# Designing a minibinder for YmfB

The target is the Nudix-like NDP and NTP phosphohydrolase YmfB from Myxococcota.

Target sequence: MVANVGALGDNADMSFPATLVVLVIVTHQGRYLVVQEHDGSWYLPAGRVEHGESLLDAAVRETAEEAGIAVEPTGIIGLDQEWPNGGVRIRVCFEGRPSADPTPKSAADEHTLGARWVTKDELRTMRLRGVDVLAWVERYESGARLPCSAFVWYGT

Starting binder sequence: QMSPEQRARLRALLERSAKMFEDGLAANPDGDSVESLQRAEYRDPDDEGPDYDEIFTVPRAEVLAHLAEVRALLAQ

A model of the two together, with the target as the first chain:
């Protein structure tokens, strides 16, 4: 009798759902890229990693969708973790720079109302979606980062 | 150019934003500011930010300007 373990393993297991999110500190000429949420508040380019997508690909995709900016990731600023109801959320903050025309989108769509390049002083006066925007900028400015090669992708 | 599905998604997001601030204005009709709360009922279901109830105190003038902008977008 071989597989009783499999049948018994159908009960409530110890796994829990996980949400992977990327954020990106994109810099250009001493300014930071921010996007406007549909409630009018400002945030970093950010979003959920999609099925089959690497963290780096998600960072590039989200920045293009939310801000209209082609970004080159240049490092990893850090990670954070929280336990929302029903699972865990892991966020990875990348740094990057524009790889093409740095003109951000100006028309609203299902992703954002638009995007802007702002100074750190402007960030302090804007209505930010959360205090984590300035916290990530401060961490970026501290110089703490890992190379993108610290992330190893085994897909595709 | 947005697909019909993308346009519907934008409309839903704009309507959710407007409702949050309209409810805030109704709750404090004479105040100089409106509390904006990321409650579950106003949260975008695709929200990737921290899962918390954070109250933002937004000047009434900014709320009204945002609602005017949202209503203009919805009229397109």
């Amino acid at each position: 009798m071989v597989a009783n373990v499999g049948a018994l393993g159908d009960n409530a297991d110890m796994s829990f759902p996980a949400t992977l999110v990327v954020l990106v500190i994109v810099t250009h000429q001493g300014r930071y890229l921010v996007v406007q949420e549909h409630d009018g508040s400002w945030y970093l380019p950010a979003g959920r990693v999609e099925h089959g997508e690497s963290l780096l690909d998600a960072a590039v995709r989200e920045t293009a969708e939310e801000a209209g900016i082609a970004v080159e990731p240049t490092g990893i600023i850090g990670l954070d973790q929280e336990w929302p109801n029903g699972g865990v959320r892991i966020r990875v903050c990348f740094e990057g720079r524009p790889s093409a025309d740095p003109t951000p989108k100006s028309a609203a769509d299902e992703h954002t109302l638009g995007a802007r390049w702002v100074t750190k002083d402007e960030l302090r006066t804007m209505r930010l979606r959360g205090v984590d925007v300035l916290a990530w900028v401060e961490r970026y400015e501290s110089g703490a980062r890992l190379p993108c090669s610290a992330f190893v992708w085994y897909g595709t | 150019q947005m697909s019909p599905e993308q346009r519907a998604r934008l409309r839903a997001l704009l309507e959710r934003s407007a409702k949050m601030f309209e409810d805030g204005l109704a709750a404090n009709p004479d105040g100089d500011s409106v509390e904006s709360l990321q409650r579950a009922e106003y949260r975008d279901p695709d929200d990737e930010g921290p899962d918390y109830d954070e109250i933002f105190t937004v000047p009434r003038a900014e709320v009204l300007a945002h609602l005017a902008e949202v209503r203009a977008l919805l009229a397109q």

All structures and binding changes here are computed predictions, not laboratory measurements.

## The first helix, the strands and the loop between them

The binder's Met20, in helix 1, grazes the target's Asp39, while Phe56, in strand 2, has no steady contact. If I introduce Met20Leu and Phe56Val, does predicted binding go down? Yes, it drops sharply. No reliable pose emerges, and the old contacts do not explain why.

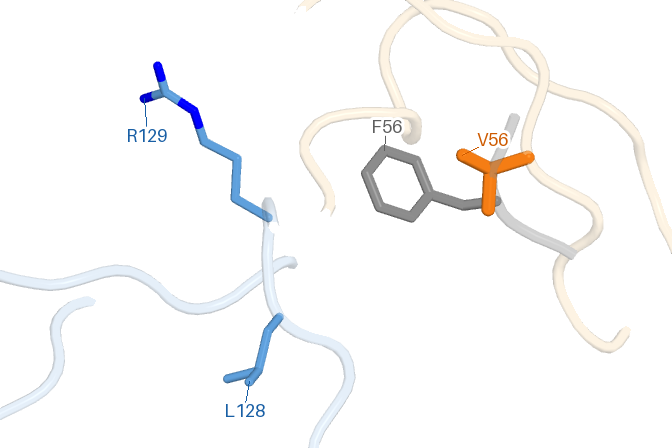
Phe56Val near Leu128 and Arg129, with old side chains gray, new ones orange and target residues blue. Dashes in these pictures mark polar contacts in a single prediction; some don't hold up in repeat predictions, and the text doesn't count them.

In the binder's loop, Glu48 rests against the target's Arg48, and Pro50 brushes Tyr43, Glu82, Arg89 and Arg91. Would Glu48Ser with Pro50Asp make the binder better? Probably not; it looks unchanged. Neither new residue keeps a steady contact, suggesting the old ones contribute little here.

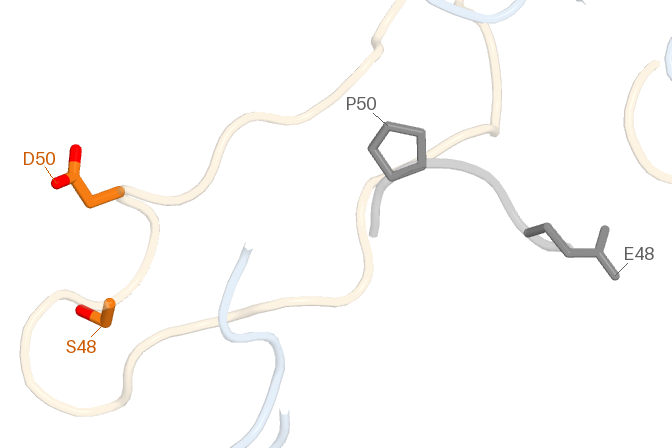
Glu48Ser and Pro50Asp, with no target residue close enough to draw.

Leu10, in helix 1, lies against the target's Asp109, and Glu48 against Arg48. Is predicted binding worse or better with Leu10Gly and Glu48Asp? Worse. The pose shifts, both new residues merely skim the target, and the binder's Gln6 loses its hydrogen bond to Glu110. Glycine removes a side chain and may loosen the helix.

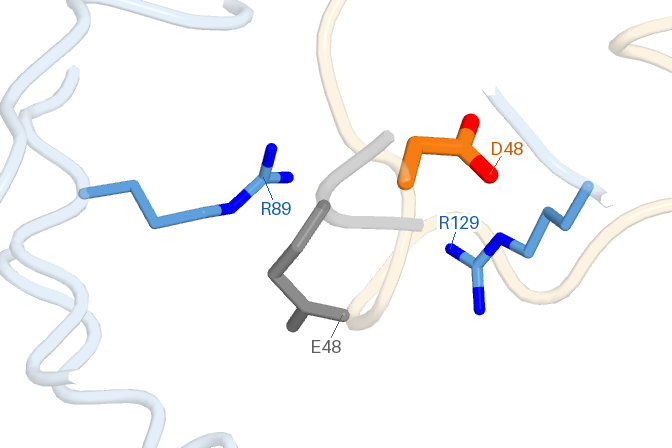
Glu48Asp beside the target's Arg89 and Arg129.

Phe21, in helix 1, meets the target's Asp39, while Gln38, in strand 1, grazes Arg129. Do Phe21His and Gln38Asn hurt predicted binding? No, they help, and this candidate becomes the working design. His21 hydrogen-bonds to Arg127 and the backbone of Asp39, while Asn38 has no steady partner. A polar ring plausibly suits this charged patch, though neither replacement is tested alone.

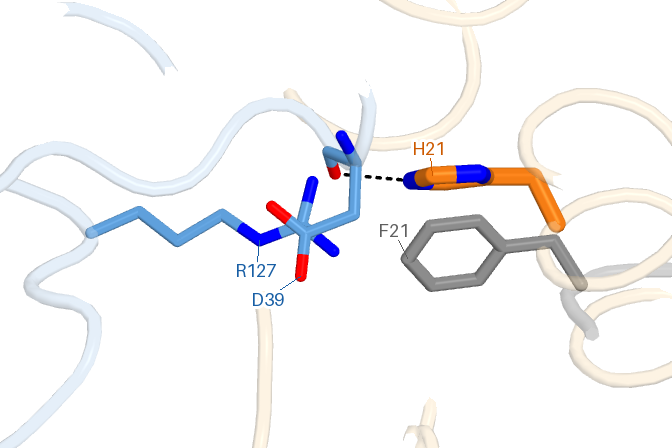
Phe21His with the target's Asp39 and Arg127.

Ser17, in helix 1, hydrogen-bonds to the backbone of the target's His38, and Glu48 now forms a salt bridge with Arg48. If we make Ser17Met and Glu48Tyr, do we lose predicted affinity? Yes, it falls steeply. Met17 lies against His38 and Asp39, and Tyr48 against Val21, Ala46, Gly47 and Arg129. The pose shifts, so the added bulk may displace useful polar contacts.

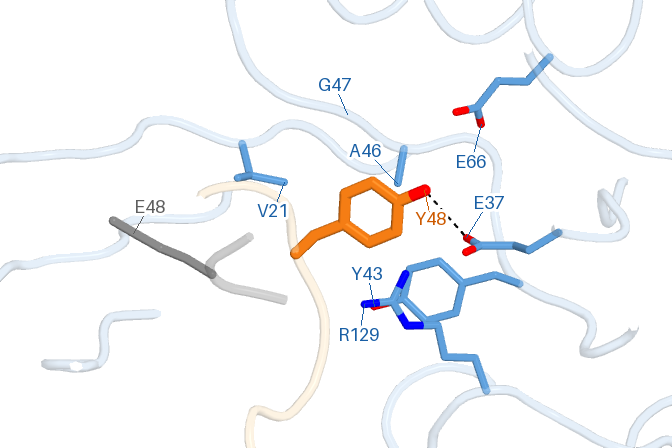
Glu48Tyr among target residues including Val21, Ala46, Gly47 and Arg129.

Leu10 sits against the target's Asp109, and Leu37, in strand 1, brushes Arg127. Do Leu10Phe and Leu37Ala make the modelled association less stable? Yes, it becomes less stable. Phe10 spreads across His38, Ala108, Asp109 and Glu110, but Ala37 makes no steady contact and the binder's His21 loses Arg127. Shrinking residue 37 may remove support within the binder.

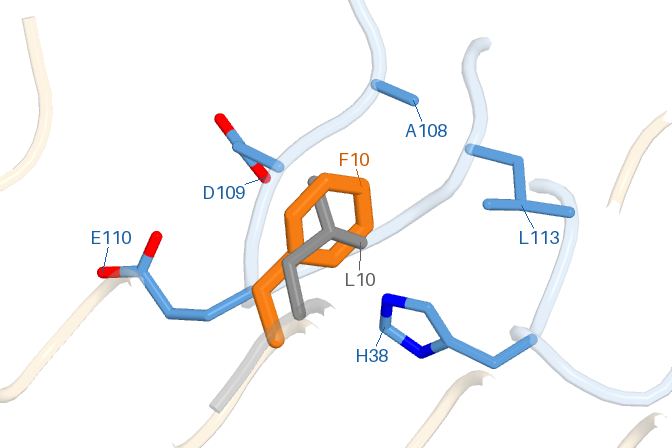
Leu10Phe with the target's His38, Ala108, Asp109 and Glu110.

Leu10 again starts against the target's Asp109, while Ser36, in strand 1, has no steady partner. If I introduce Leu10Phe and Ser36Val, does predicted binding go down? No, it goes up, and both replacements enter the working design. Phe10 covers the same broad patch, Val36 grazes Arg127, and the binder's Asn38 gains a hydrogen bond to Asp39. The contrast with the previous candidate points to the strand, whose shape valine generally favors.

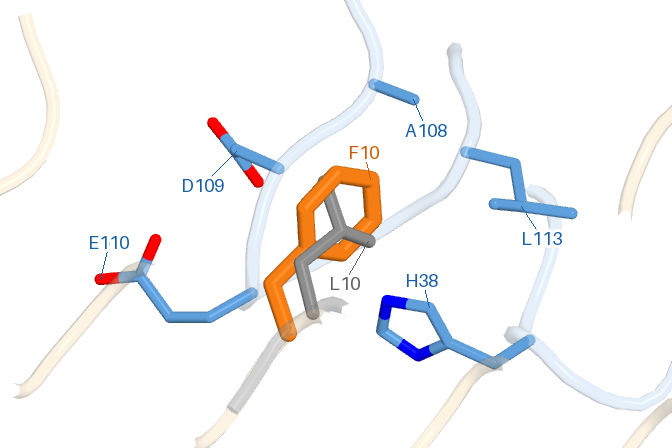
Leu10Phe beside the target's His38 and Ala108 to Glu110.

## The acidic loop and its neighboring surfaces

The binder's loop residues Asp46 and Asp47 both skim the target's Arg48. Would Asp46Glu with Asp47Gln improve the binder? Probably not; it looks much the same. Glu46 forms a salt bridge with Arg48, and Gln47 hydrogen-bonds to the backbone of His111. Losses elsewhere, including the binder's His21 contacts with Asp39, may offset these gains.

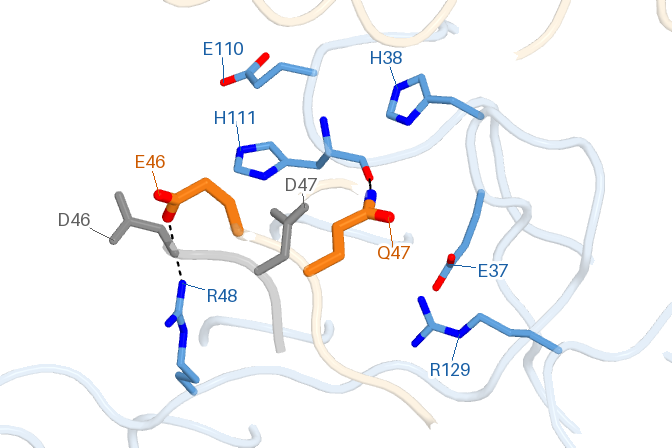
Asp46Glu and Asp47Gln near the target's Glu37, Arg48 and His111.

Phe10 covers the target's His38 and Ala108 to Glu110, and Phe56 now rests on Ser41 and Arg129. Is predicted binding worse or better with Phe10Tyr and Phe56Leu? Worse. Tyr10 keeps the same neighbors, but Leu56 only brushes Arg127. Losing a flat ring against arginine is a plausible cost, though tyrosine's hydroxyl may also matter.

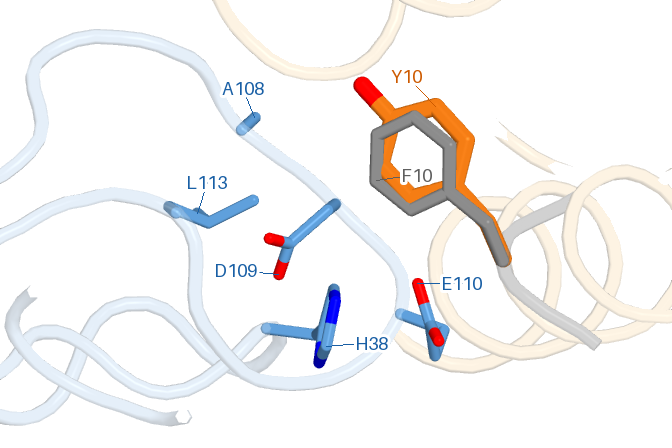
Phe10Tyr with the target's His38, Ala108, Asp109 and Glu110.

The backbone of the binder's loop residue Gly49 hydrogen-bonds to the target's Arg89, and Val58, in strand 2, leans on Arg127. Do Gly49Gln and Val58Asp hurt predicted binding? No, it is essentially unchanged. Gln49 loses steady contact while Asp58 forms a salt bridge with Arg127, so the effects may cancel.

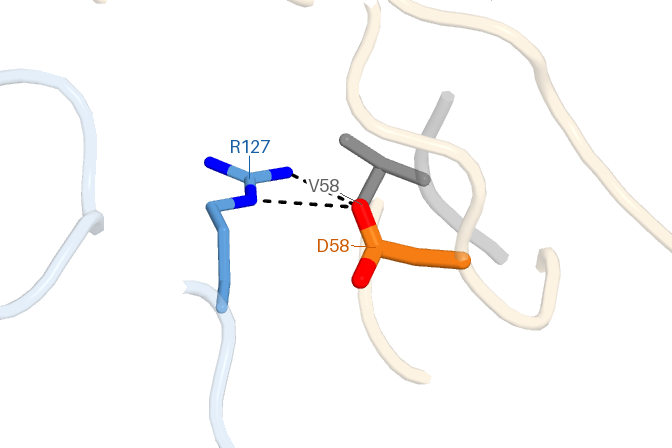
Val58Asp beside the target's Arg127.

Ser17 bonds to the backbone of the target's His38, and Phe56 lies against Ser41 and Arg129. If we make Ser17His and Phe56Asn, do we lose predicted affinity? Yes, it falls. His17 touches His38 and Asp39 without that hydrogen bond, and Asn56 hardly reaches Arg129. Either loss could be responsible.

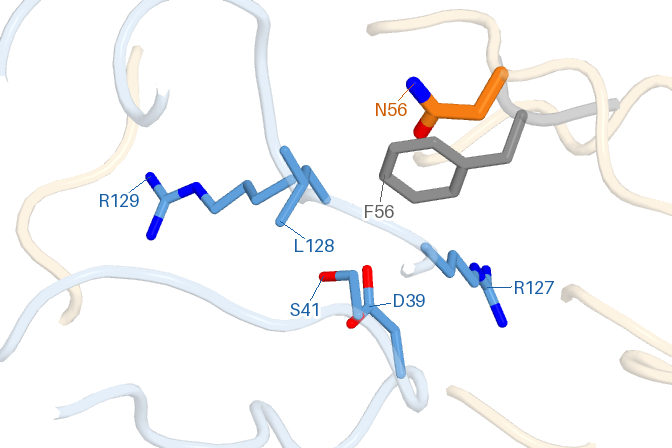
Phe56Asn near the target's Ser41, Arg127 and Arg129.

Pro50 grazes the target's Arg89 and Arg129, and Glu62, in helix 2, grazes Arg127. Do Pro50Val and Glu62Asp make the modelled association less stable? No, stability is about the same. Val50 keeps the light contacts and Asp62 has no steady partner, suggesting both positions are peripheral.

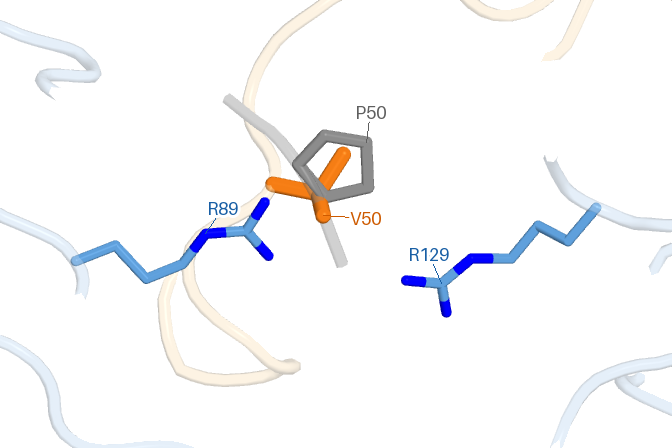
Pro50Val with the target's Arg89 and Arg129.

Phe10 spans the target's His38 and Ala108 to Glu110. Glu48 now touches Val21, Ala46 and Gly47, sits near the like-charged Glu37, and bonds to Arg89 and Arg129. If I introduce Phe10Leu and Glu48Asp, does predicted binding go down? No, it holds steady. Leu10 retains Ala108 and Asp109, while Asp48 keeps the backbone hydrogen bond to Arg89 and the salt bridge with Arg129. Leucine and the shorter acid appear sufficient here.

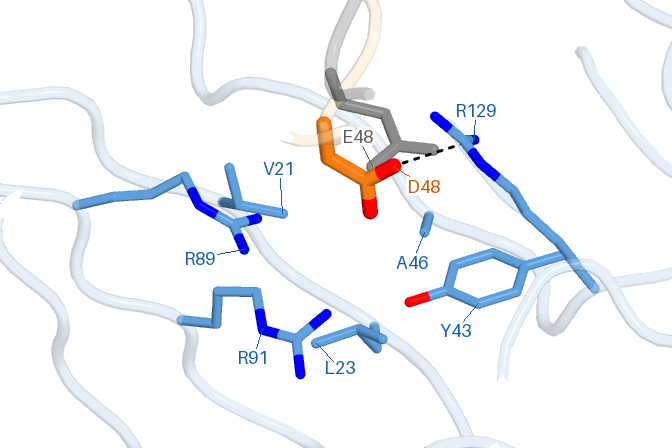
Glu48Asp near target residues including Val21, Arg89 and Arg129.

The binder's Asn38 hydrogen-bonds to the target's Asp39, and Pro50 brushes Arg89 and Arg129. Would Asn38Gln with Pro50Ala make the binder better? Probably not; it looks unchanged. Gln38 preserves the hydrogen bond and Ala50 has no steady contact, so either amide seems to serve at 38.

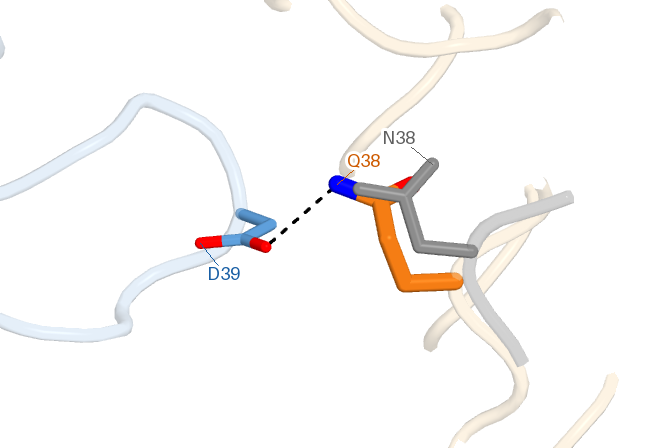
Asn38Gln beside the target's Asp39.

## The helices and adjoining strands

Val58 leans on the target's Arg127, which Glu62 just reaches. Is predicted binding worse or better with Val58Phe and Glu62Gln? Worse. Both keep those contacts, but the binder's Asn38 loses its bond to Asp39. Extra bulk or the loss of a negative charge near arginine could be the cause.

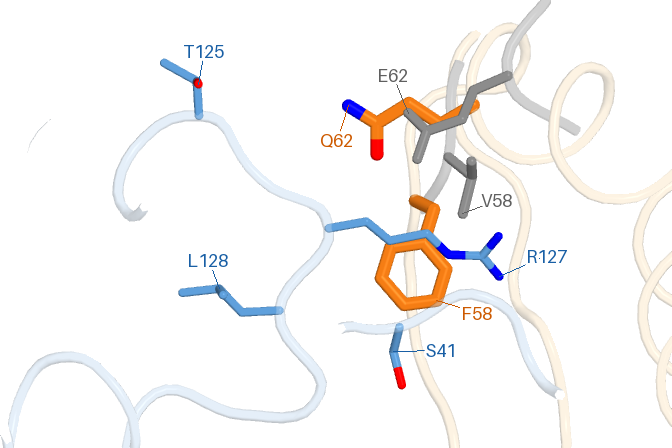
Val58Phe and Glu62Gln near the target's Ser41, Thr125, Arg127 and Leu128.

The binder's loop residue Asp51 touches the target's Pro84 and Asn85. His66, in helix 2, hydrogen-bonds to the backbone of His38 and rests on Asp39 and Gly40. Do Asp51Ile and His66Arg hurt predicted binding? Yes, badly. Ile51 meets Pro84 and Arg89, while Arg66 only skims Gln36. Long, flexible arginine probably fits poorly where the compact ring sat, though Ile51 may contribute.

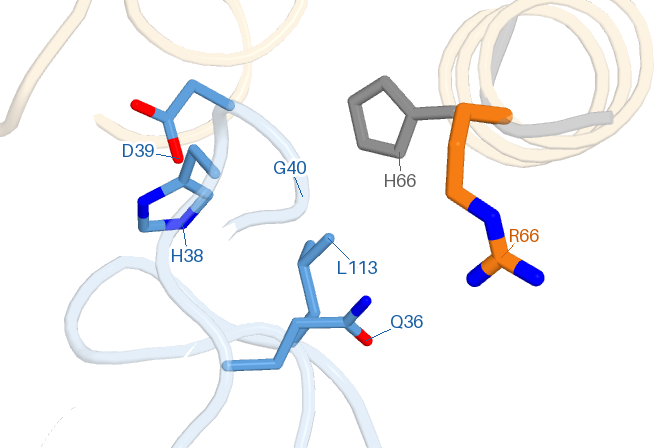
His66Arg near the target's Gln36, His38, Asp39 and Gly40.

Phe10 lies across the target's His38 and Ala108 to Glu110, and His66 meets His38 to Gly40. If we make Phe10Tyr and His66Thr, do we lose predicted affinity? Yes, it falls. Tyr10 again keeps its neighbors, while Thr66 loses the backbone hydrogen bond, probably being too short. Tyrosine also appeared in an earlier weaker candidate, so it may share the blame.

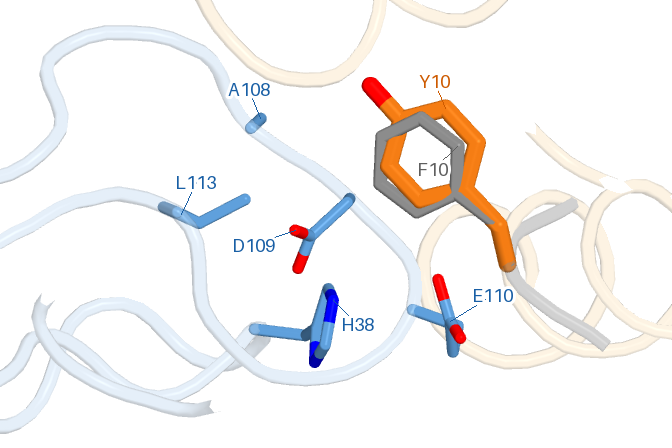
Phe10Tyr beside the target's His38 and Ala108 to Glu110.

Neither Ala12, in helix 1, nor Leu37, in strand 1, now touches the target steadily. Do Ala12Arg and Leu37Val make the modelled association less stable? No, it becomes more stable, and both are kept. Neither new residue makes steady contact, but the binder's Arg9 gains a hydrogen bond to the backbone of Glu110, and Glu48 a salt bridge with Arg48. The effect is presumably indirect; valine may support the strand better than leucine or alanine.

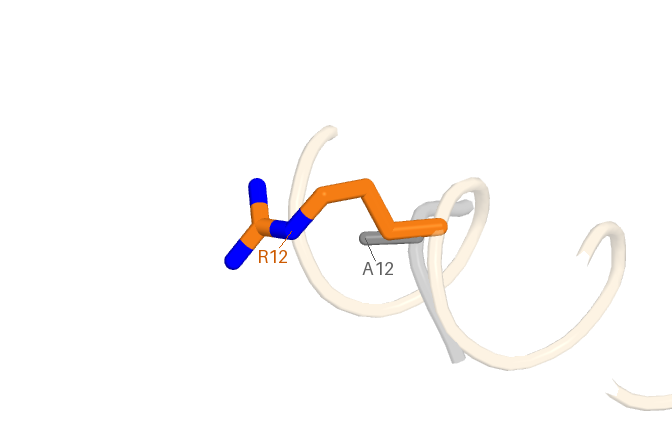
Ala12Arg, with no target residue close enough to draw.

## The whole interface

That last candidate is the best overall, carrying Leu10Phe, Ala12Arg, Phe21His, Ser36Val, Leu37Val and Gln38Asn. It is predicted to bind far better than the starting design, with a confidently modelled interface.

Final binder sequence: QMSPEQRARFRRLLERSAKMHEDGLAANPDGDSVEVVNRAEYRDPDDEGPDYDEIFTVPRAEVLAHLAEVRALLAQ

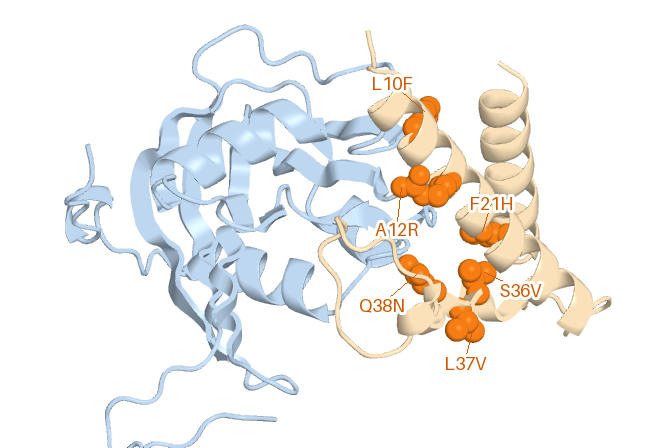
The final complex, with the target pale blue, the binder pale orange and changed side chains as orange spheres.

Because replacements come in pairs, individual preferences remain inferences. Around the target's His38 to Gly40, the predictions favor binder side chains that hydrogen-bond to the backbone: a small serine at 17 and histidine at 66. They also favor histidine at 21, between Asp39 and Arg127, and accept either amide at 38. Against the target's Ala108 to Glu110, they favor phenylalanine or leucine at binder position 10, with Gln6 and Arg9 bonding to Glu110.

The target's arginine-rich surface appears to suit phenylalanine at binder position 56 and valine or aspartate at 58. An acid at 48 pairs with these arginines, although serine is tolerated early on. Position 50 is permissive, and valines at 36 and 37 accompany gains with little direct contact.

The predictions argue against glycine or tyrosine at 10, bulk at 17, alanine at 37, tyrosine at 48, phenylalanine at 58, and giving up the rings of Phe56 or His66.